# Reshaping a nanobody against a YlbF family regulator

The target is a YlbF family regulator from Verrucomicrobiota, or possibly one domain of it.

Target sequence: MTLLAETSAVMTKTRELCAAIAGDEHFSRLQKDVERFLEDDCARLMYKTVHERGEELHQKQHAGIKLAPTEIGEFEAARDELMRNEVASSFLEAQGELEAMQRTIGKYITMTLELGRVPTEGELAESEGGCCGGGGGGGGCCS

The binder is a nanobody of 113 residues, numbered sequentially along the chain rather than by an antibody scheme.

Starting sequence: DVQLQASGGGSVQAGGSLRLSCVASQNIYDFLAMGWYRQVPGSQRERVALIAFAFIKYAGSVEGRFTISRDNAKNSIYLQMNNLKPEDSAVYYCRALRYDDYWGQGTQVTVSS

Computed backbone of the complex, before any changes:
Amino acid sequence: MTLLAETSAVMTKTRELCAAIAGDEHFSRLQKDVERFLEDDCARLMYKTVHERGEELHQKQHAGIKLAPTEIGEFEAARDELMRNEVASSFLEAQGELEAMQRTIGKYITMTLELGRVPTEGELAESEGGCCGGGGGGGGCCS
Amino acid sequence: DVQLQASGGGSVQAGGSLRLSCVASQNIYDFLAMGWYRQVPGSQRERVALIAFAFIKYAGSVEGRFTISRDNAKNSIYLQMNNLKPEDSAVYYCRALRYDDYWGQGTQVTVSS
Repeated sequence: MTLLAETSAVMTKTRELCAAIAGDEHFSRLQKDVERFLEDDCARLMYKTVHERGEELHQKQHAGIKLAPTEIGEFEAARDELMRNEVASSFLEAQGELEAMQRTIGKYITMTLELGRVPTEGELAESEGGCCGGGGGGGGCCS
Repeated sequence: DVQLQASGGGSVQAGGSLRLSCVASQNIYDFLAMGWYRQVPGSQRERVALIAFAFIKYAGSVEGRFTISRDNAKNSIYLQMNNLKPEDSAVYYCRALRYDDYWGQGTQVTVSS
């Protein structure tokens, strides 16, 4: 019998975890927040503006060009406007919560394999600063 | 600018299968969503399937028969269409949402009874 056997305790608990996620009303609300954002042209335009201005500032920093206070101010104003938009802010919060859940569950598994026991909250909190720290996107930074 | 190329359409008999592909000209891993839409002449485009970071959603009329998938390594999404019906006949368009909204040129699917 292997850890991946269909009837193993590990796989049984894994399916129960997935069922708990899928049945969670908060999870369903987060999915709806993402969908609503994808269908909202105004919120998506605000999101695009913040991205474009942020990318311009990042490219200037990489090139060693000083950032003008007005450029920083314009970026911060666009970001503040985005955060005041309920559809956009709900999307960003939902994306962050969903990513954090995936990261936290994955960290429990990884640390359990390393330690041979369930990690403490302190041990888990110390590892949260890794390559997928709190600001990480949905990309492949952590595998 | 993102360009999308849809392919894989064709003619099949009812009950048959087709697999549509949509290849993007850029890396798609940071796209907010991608999807498939279809249109018959004289009607509005209808969403068939959508894939985003946290969910996949299907139109009720295709749920259980169609499967959307995403392959970031190939910058592609796919639509596996099983148990096709004559009412599935349409031009199928792929769509990508990054910061802007991008559409492919469509691919014709024809299902004969």

The site is helical. One stretch of the target presents hydrophobic V34, F37, L38 and Y47 among polar Q31, E35, E39, D41, R44, K48 and H51. Another supplies F91, Q95, L98, E99 and Q102.

Every structure and effect on binding here is computed from a predicted interface, not measured. Each trial modifies the best design so far, called the parent.

## F55I and D101R

In the binder's CDR2, F55 lies against target Q31, V34 and E35, while D101 in CDR3 grazes target R44. Would the nanobody bind better or worse after F55I and D101R?

Worse, the prediction says, so the parent stays. The variant has no reliable pose. Losing the ring or placing a positive charge near target R44 could each be responsible.

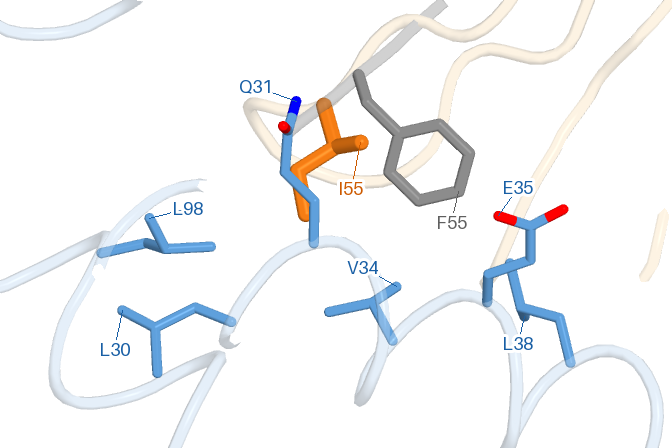
F55I near target Q31, V34 and E35, with the old side chain gray, the new one orange and target residues blue. Dashes in these pictures mark polar contacts in a single prediction; the discussion ignores those that don't recur across predictions.

## D101E

D101E keeps the negative charge that brushes target R44 and extends its reach by one carbon. Is that bad news for binding?

No, it is predicted to be good news, and this becomes the parent. The glutamate makes no lasting contact with the target, so the contacts do not explain the gain.

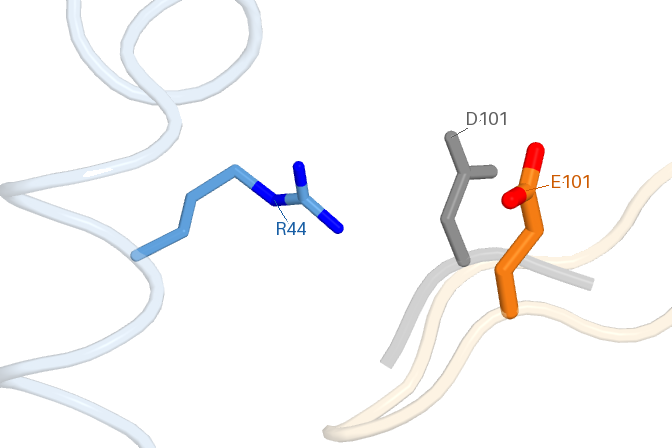
D101E with target R44.

## L32Y and Y99T

Binder L32, in CDR1, now touches target F37, L38 and Y47. Binder Y99, in CDR3, rests on target Y47, K48 and H51 and hydrogen-bonds to the histidine. Do L32Y and Y99T improve binding?

No, predicted binding is far worse, and both are dropped. No dependable pose emerges. Threonine probably cannot cover the surface that tyrosine did, though the larger residue at 32 may also contribute.

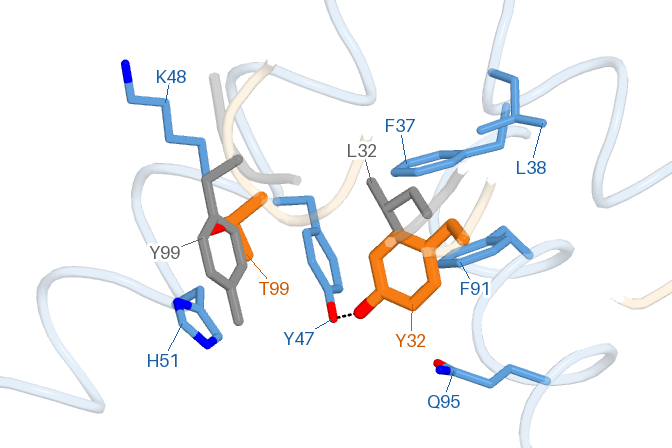
L32Y and Y99T with target F37, L38, Y47, K48 and H51.

## L32F and Y99S

The same binder residues, on either side of target Y47, now receive L32F and Y99S. If this variant were built, would it beat the parent?

Probably not; it is predicted to fall far short, again without a trustworthy pose. Both pairs enlarge position 32 and shrink position 99, so they cannot tell us which matters.

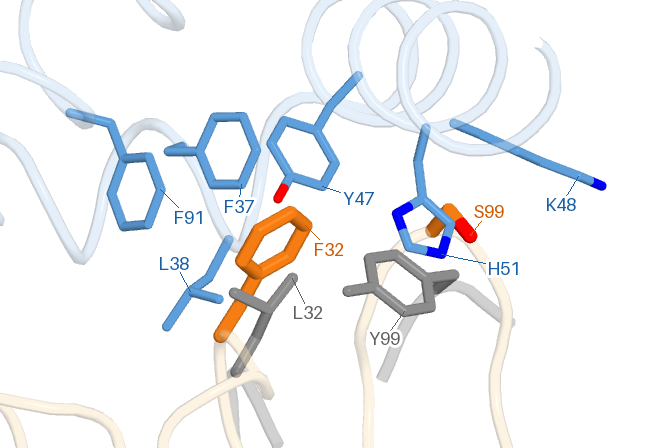
L32F and Y99S with target F37, L38, Y47, K48 and H51.

## F53L and L97V

Binder F53, in CDR2, contacts target L98, and binder L97, in CDR3, contacts target R44. Would binding be better or worse with the smaller side chains of F53L and L97V?

Better, by prediction, and both are carried forward. The pose shifts, bringing L53 onto target V34 and Q95, and V97 onto target L38. In the binder's framework, Y37 gains a hydrogen bond to target E39 and R47 a salt bridge to target E35, while binder L50 meets target L38.

In exchange, binder L32 and F55 leave target L38, and the backbone of binder A54 loses its hydrogen bond to target Q31. Less bulk may let the nanobody settle more snugly, but neither substitution can take the credit alone.

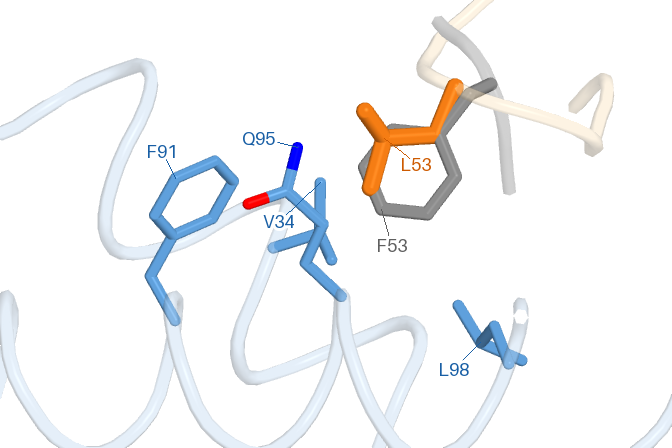
F53L with target V34, F91, Q95 and L98.

## L50F

Binder L50, in CDR2, now sits against target L38. Does enlarging it with L50F spell trouble?

Yes, predicted binding falls, and leucine stays. The ring lies on target E35 instead. Binder K57 gains a salt bridge to that glutamate, but binder L32 loses target Y47. Trading a leucine-to-leucine contact for a ring beside an acid is probably a poor exchange.

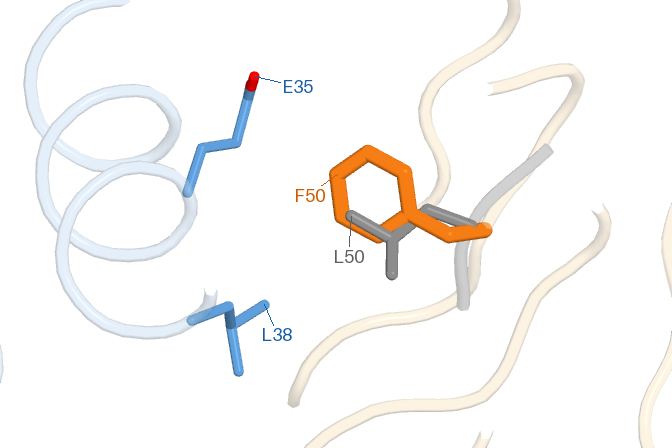
L50F with target E35 and L38.

## F55Y and R95S

Binder F55 covers target Q31, V34 and L98. Binder R95, in CDR3, forms a salt bridge with target E39 and a hydrogen bond to the backbone of target L38, though it sits near the like-charged target R44. Do F55Y and R95S strengthen binding?

No, the computed binding is far worse, and the parent stands. Y55 touches and hydrogen-bonds to target E35, while S95 holds nothing steadily. The pose moves: binder L53 reaches target L98, and binder A54 meets target F27 and Q31. However, binder Y37, R47 and L50 lose their links to target E39, E35 and L38. The new contacts apparently cannot replace that central grip.

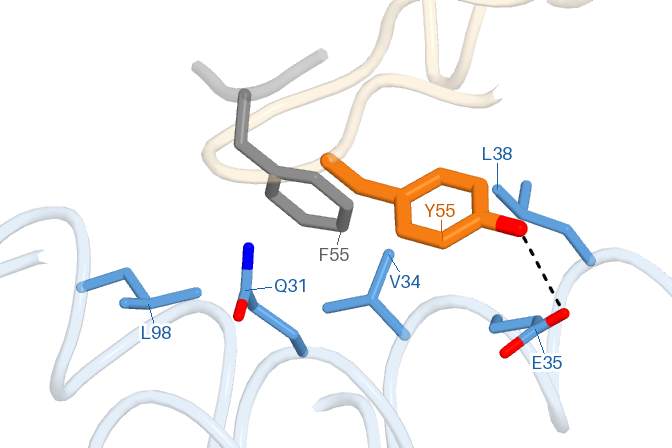
F55Y with target Q31, V34, E35, L38 and L98.

## F55L and Y99K

Binder F55 lies on target Q31, V34 and L98. Binder Y99 lies on target Y47, K48 and H51, with a backbone hydrogen bond to target R44. Would a nanobody carrying F55L and Y99K outdo the parent?

Probably not; it is expected to fall far behind, and no convincing pose is found. Two aromatic surfaces vanish together, and the lysine may also be repelled by target K48.

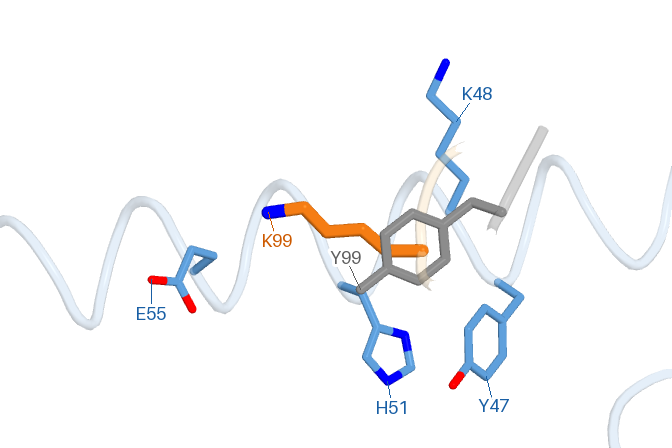
Y99K with target Y47, K48, H51 and E55.

## L53M and R95K

Binder L53 touches target V34 and Q95, and binder R95 grips target E39 and the L38 backbone. Is binding better or worse after L53M and R95K?

Neither; it is predicted to be similar, so the parent is kept. M53 only skims target Q95, and K95 retains the salt bridge without the backbone bond. New contacts may compensate: binder A54 with target L98, binder K57 with target E35, and binder E101 with target R44.

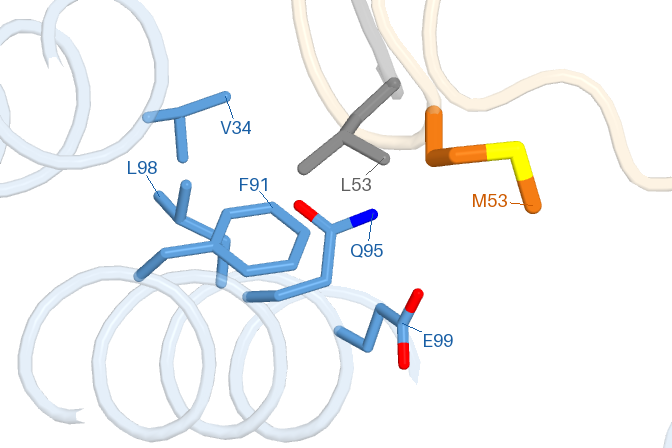
L53M with target V34, Q95 and L98.

## L53V and F55S

Binder L53 and F55 share target V34 and also reach target Q95 and L98, respectively. Are L53V and F55S bad news?

Yes, very bad news for predicted binding, and neither is kept. The pose becomes uncertain. Shortening both side chains probably leaves this hydrophobic patch poorly covered.

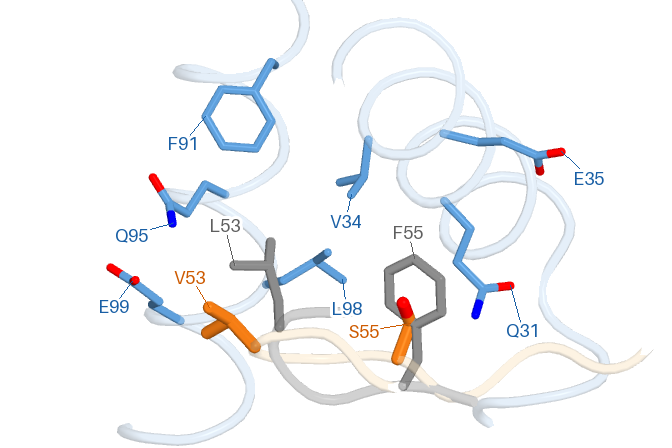
L53V and F55S with target Q31, V34, Q95 and L98.

## A54L and R95N

Binder A54, in CDR2, hardly reaches target Q102, while binder R95 holds target E39 and the L38 backbone. Do A54L and R95N make binding better?

No, predicted binding stays about level, and the parent remains. L54 spreads over target Q95, L98 and E99, and binder K57 pairs with target E35. Meanwhile N95 has no stable partner, binder Y37 loses target E39, and binder L53 loses target V34 and Q95. Gains and losses may cancel, which suggests the arginine is not indispensable.

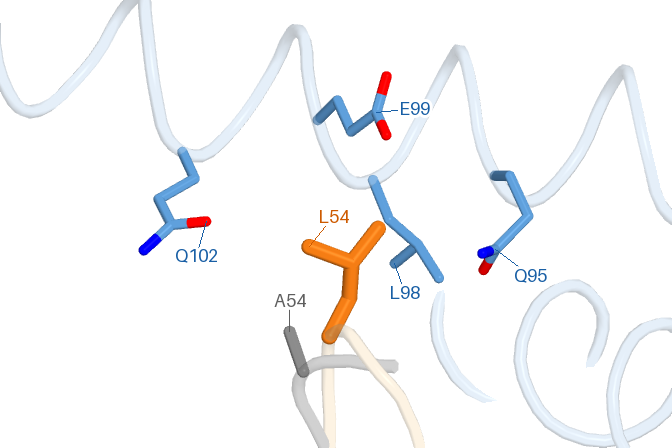
A54L with target Q95, L98, E99 and Q102.

## Y99F

Y99F removes only the hydroxyl from the binder ring resting on target Y47, K48 and H51. Would this variant beat the parent?

Probably not; the two are predicted to be even, and tyrosine stays. Phenylalanine keeps all three contacts and the backbone bond to target R44, so the ring seems to do the work.

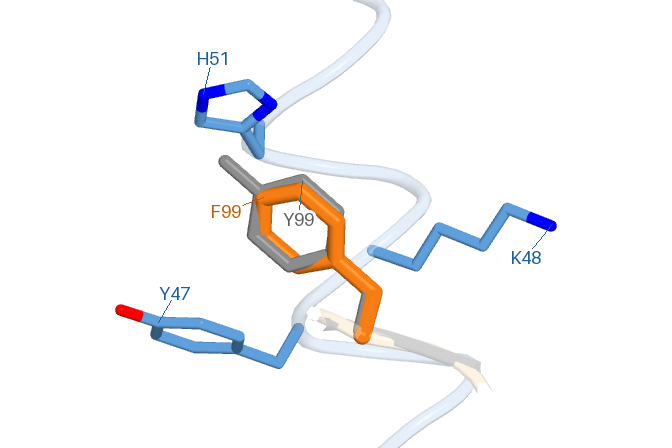
Y99F with target Y47, K48 and H51.

## L53Q and A54I

Binder L53 lies against target V34 and Q95, and binder A54 just reaches target Q102. Would binding be better or worse after L53Q and A54I?

Better, according to the prediction, and this is the new parent. Q53 hydrogen-bonds to target Q95, while I54 settles on target L98 and E99. Amide paired with amide, and a larger hydrophobic group against leucine, both make chemical sense, but their shares cannot be separated.

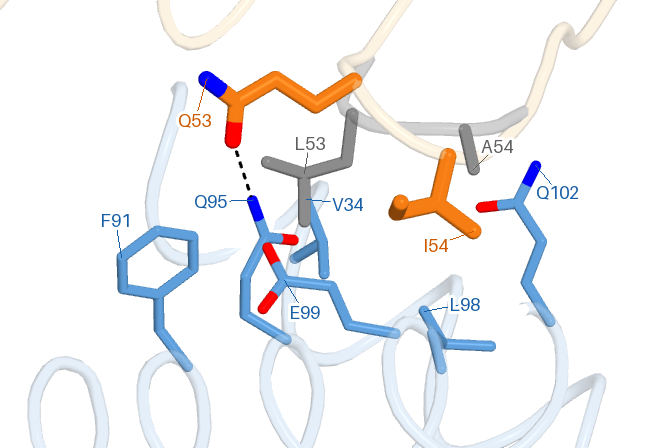
L53Q and A54I with target Q95, L98 and E99.

## L32F and A33G

In the binder's CDR1, L32 now touches target F91 and A33 touches target L38. Do L32F and A33G harm binding?

No, they are predicted to be neither good nor bad, and are left out. F32 reaches target F37, Y47 and F91, and binder V97 picks up target R44, but G33 nearly loses target L38. Phenylalanine can fit here, which points toward Y99S as the earlier problem, although the parent and pose have since changed.

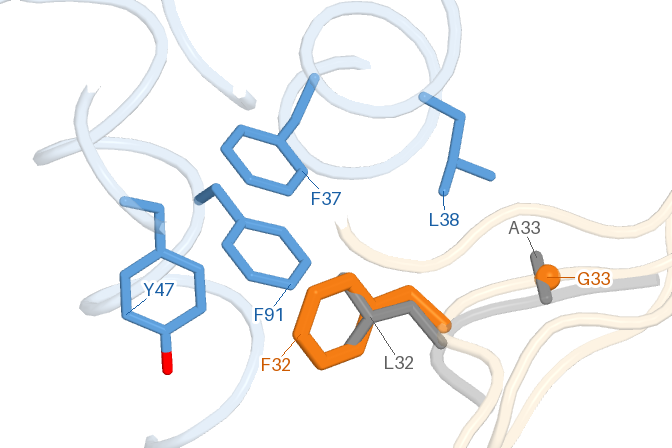
L32F and A33G with target F37, L38, Y47 and F91.

## Y99F in the Q53 and I54 parent

In this parent, binder Y99 hydrogen-bonds to target H51 besides lying on target Y47, K48 and H51. Does Y99F improve binding here?

No, predicted binding is about the same, and tyrosine is retained. The bond to the histidine disappears, while the ring contacts and the backbone bond to target R44 survive. The hydroxyl appears to add little.

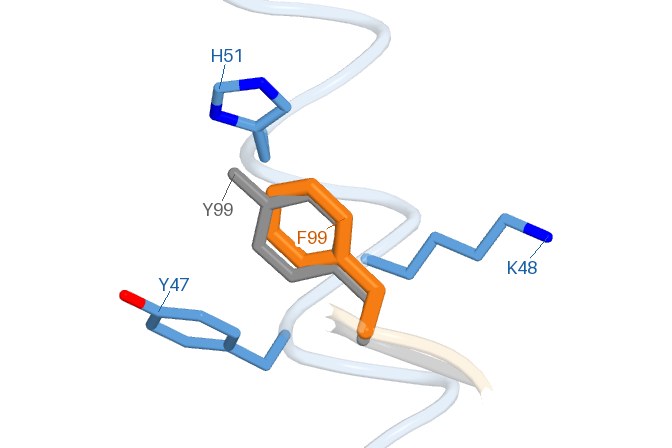
Y99F with target Y47, K48 and H51.

## What this target wants from a binder

The best design carries F53Q, A54I, L97V and D101E. It is predicted to bind far better than the start, with moderate confidence in its interface.

Final sequence: DVQLQASGGGSVQAGGSLRLSCVASQNIYDFLAMGWYRQVPGSQRERVALIAQIFIKYAGSVEGRFTISRDNAKNSIYLQMNNLKPEDSAVYYCRAVRYDEYWGQGTQVTVSS

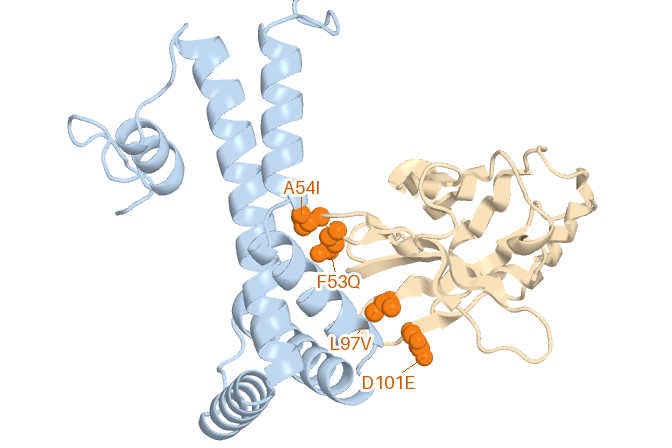
The final complex, with the target pale blue, the binder pale orange and side chains that differ from the start as orange spheres.

The predictions favor two aromatic anchors on the binder: phenylalanine at 55, over target Q31, V34, E35 and L98, and tyrosine or phenylalanine at 99, over target Y47, K48 and H51. Every variant that replaced F55 or removed the ring at 99 fared worse, though each carried a second substitution.

Between the anchors, they favor modest hydrophobic side chains around target L38, namely binder A33, L50 and V97. Beside target Q95 and L98, they favor binder Q53 and I54 together.

Polar partners complete the modelled interface: binder R47 with target E35, binder Y37 and R95 with target E39, and binder D100 with target K48. Binder position 95 tolerates lysine or asparagine in the pairs tried. Glutamate is preferred to aspartate at 101, for unclear reasons, even though it ends up near the like-charged target D41.

The predictions argue against phenylalanine at binder position 50, small or positive side chains at 99, and changes that strip the hydrophobic cover from target V34 and L98.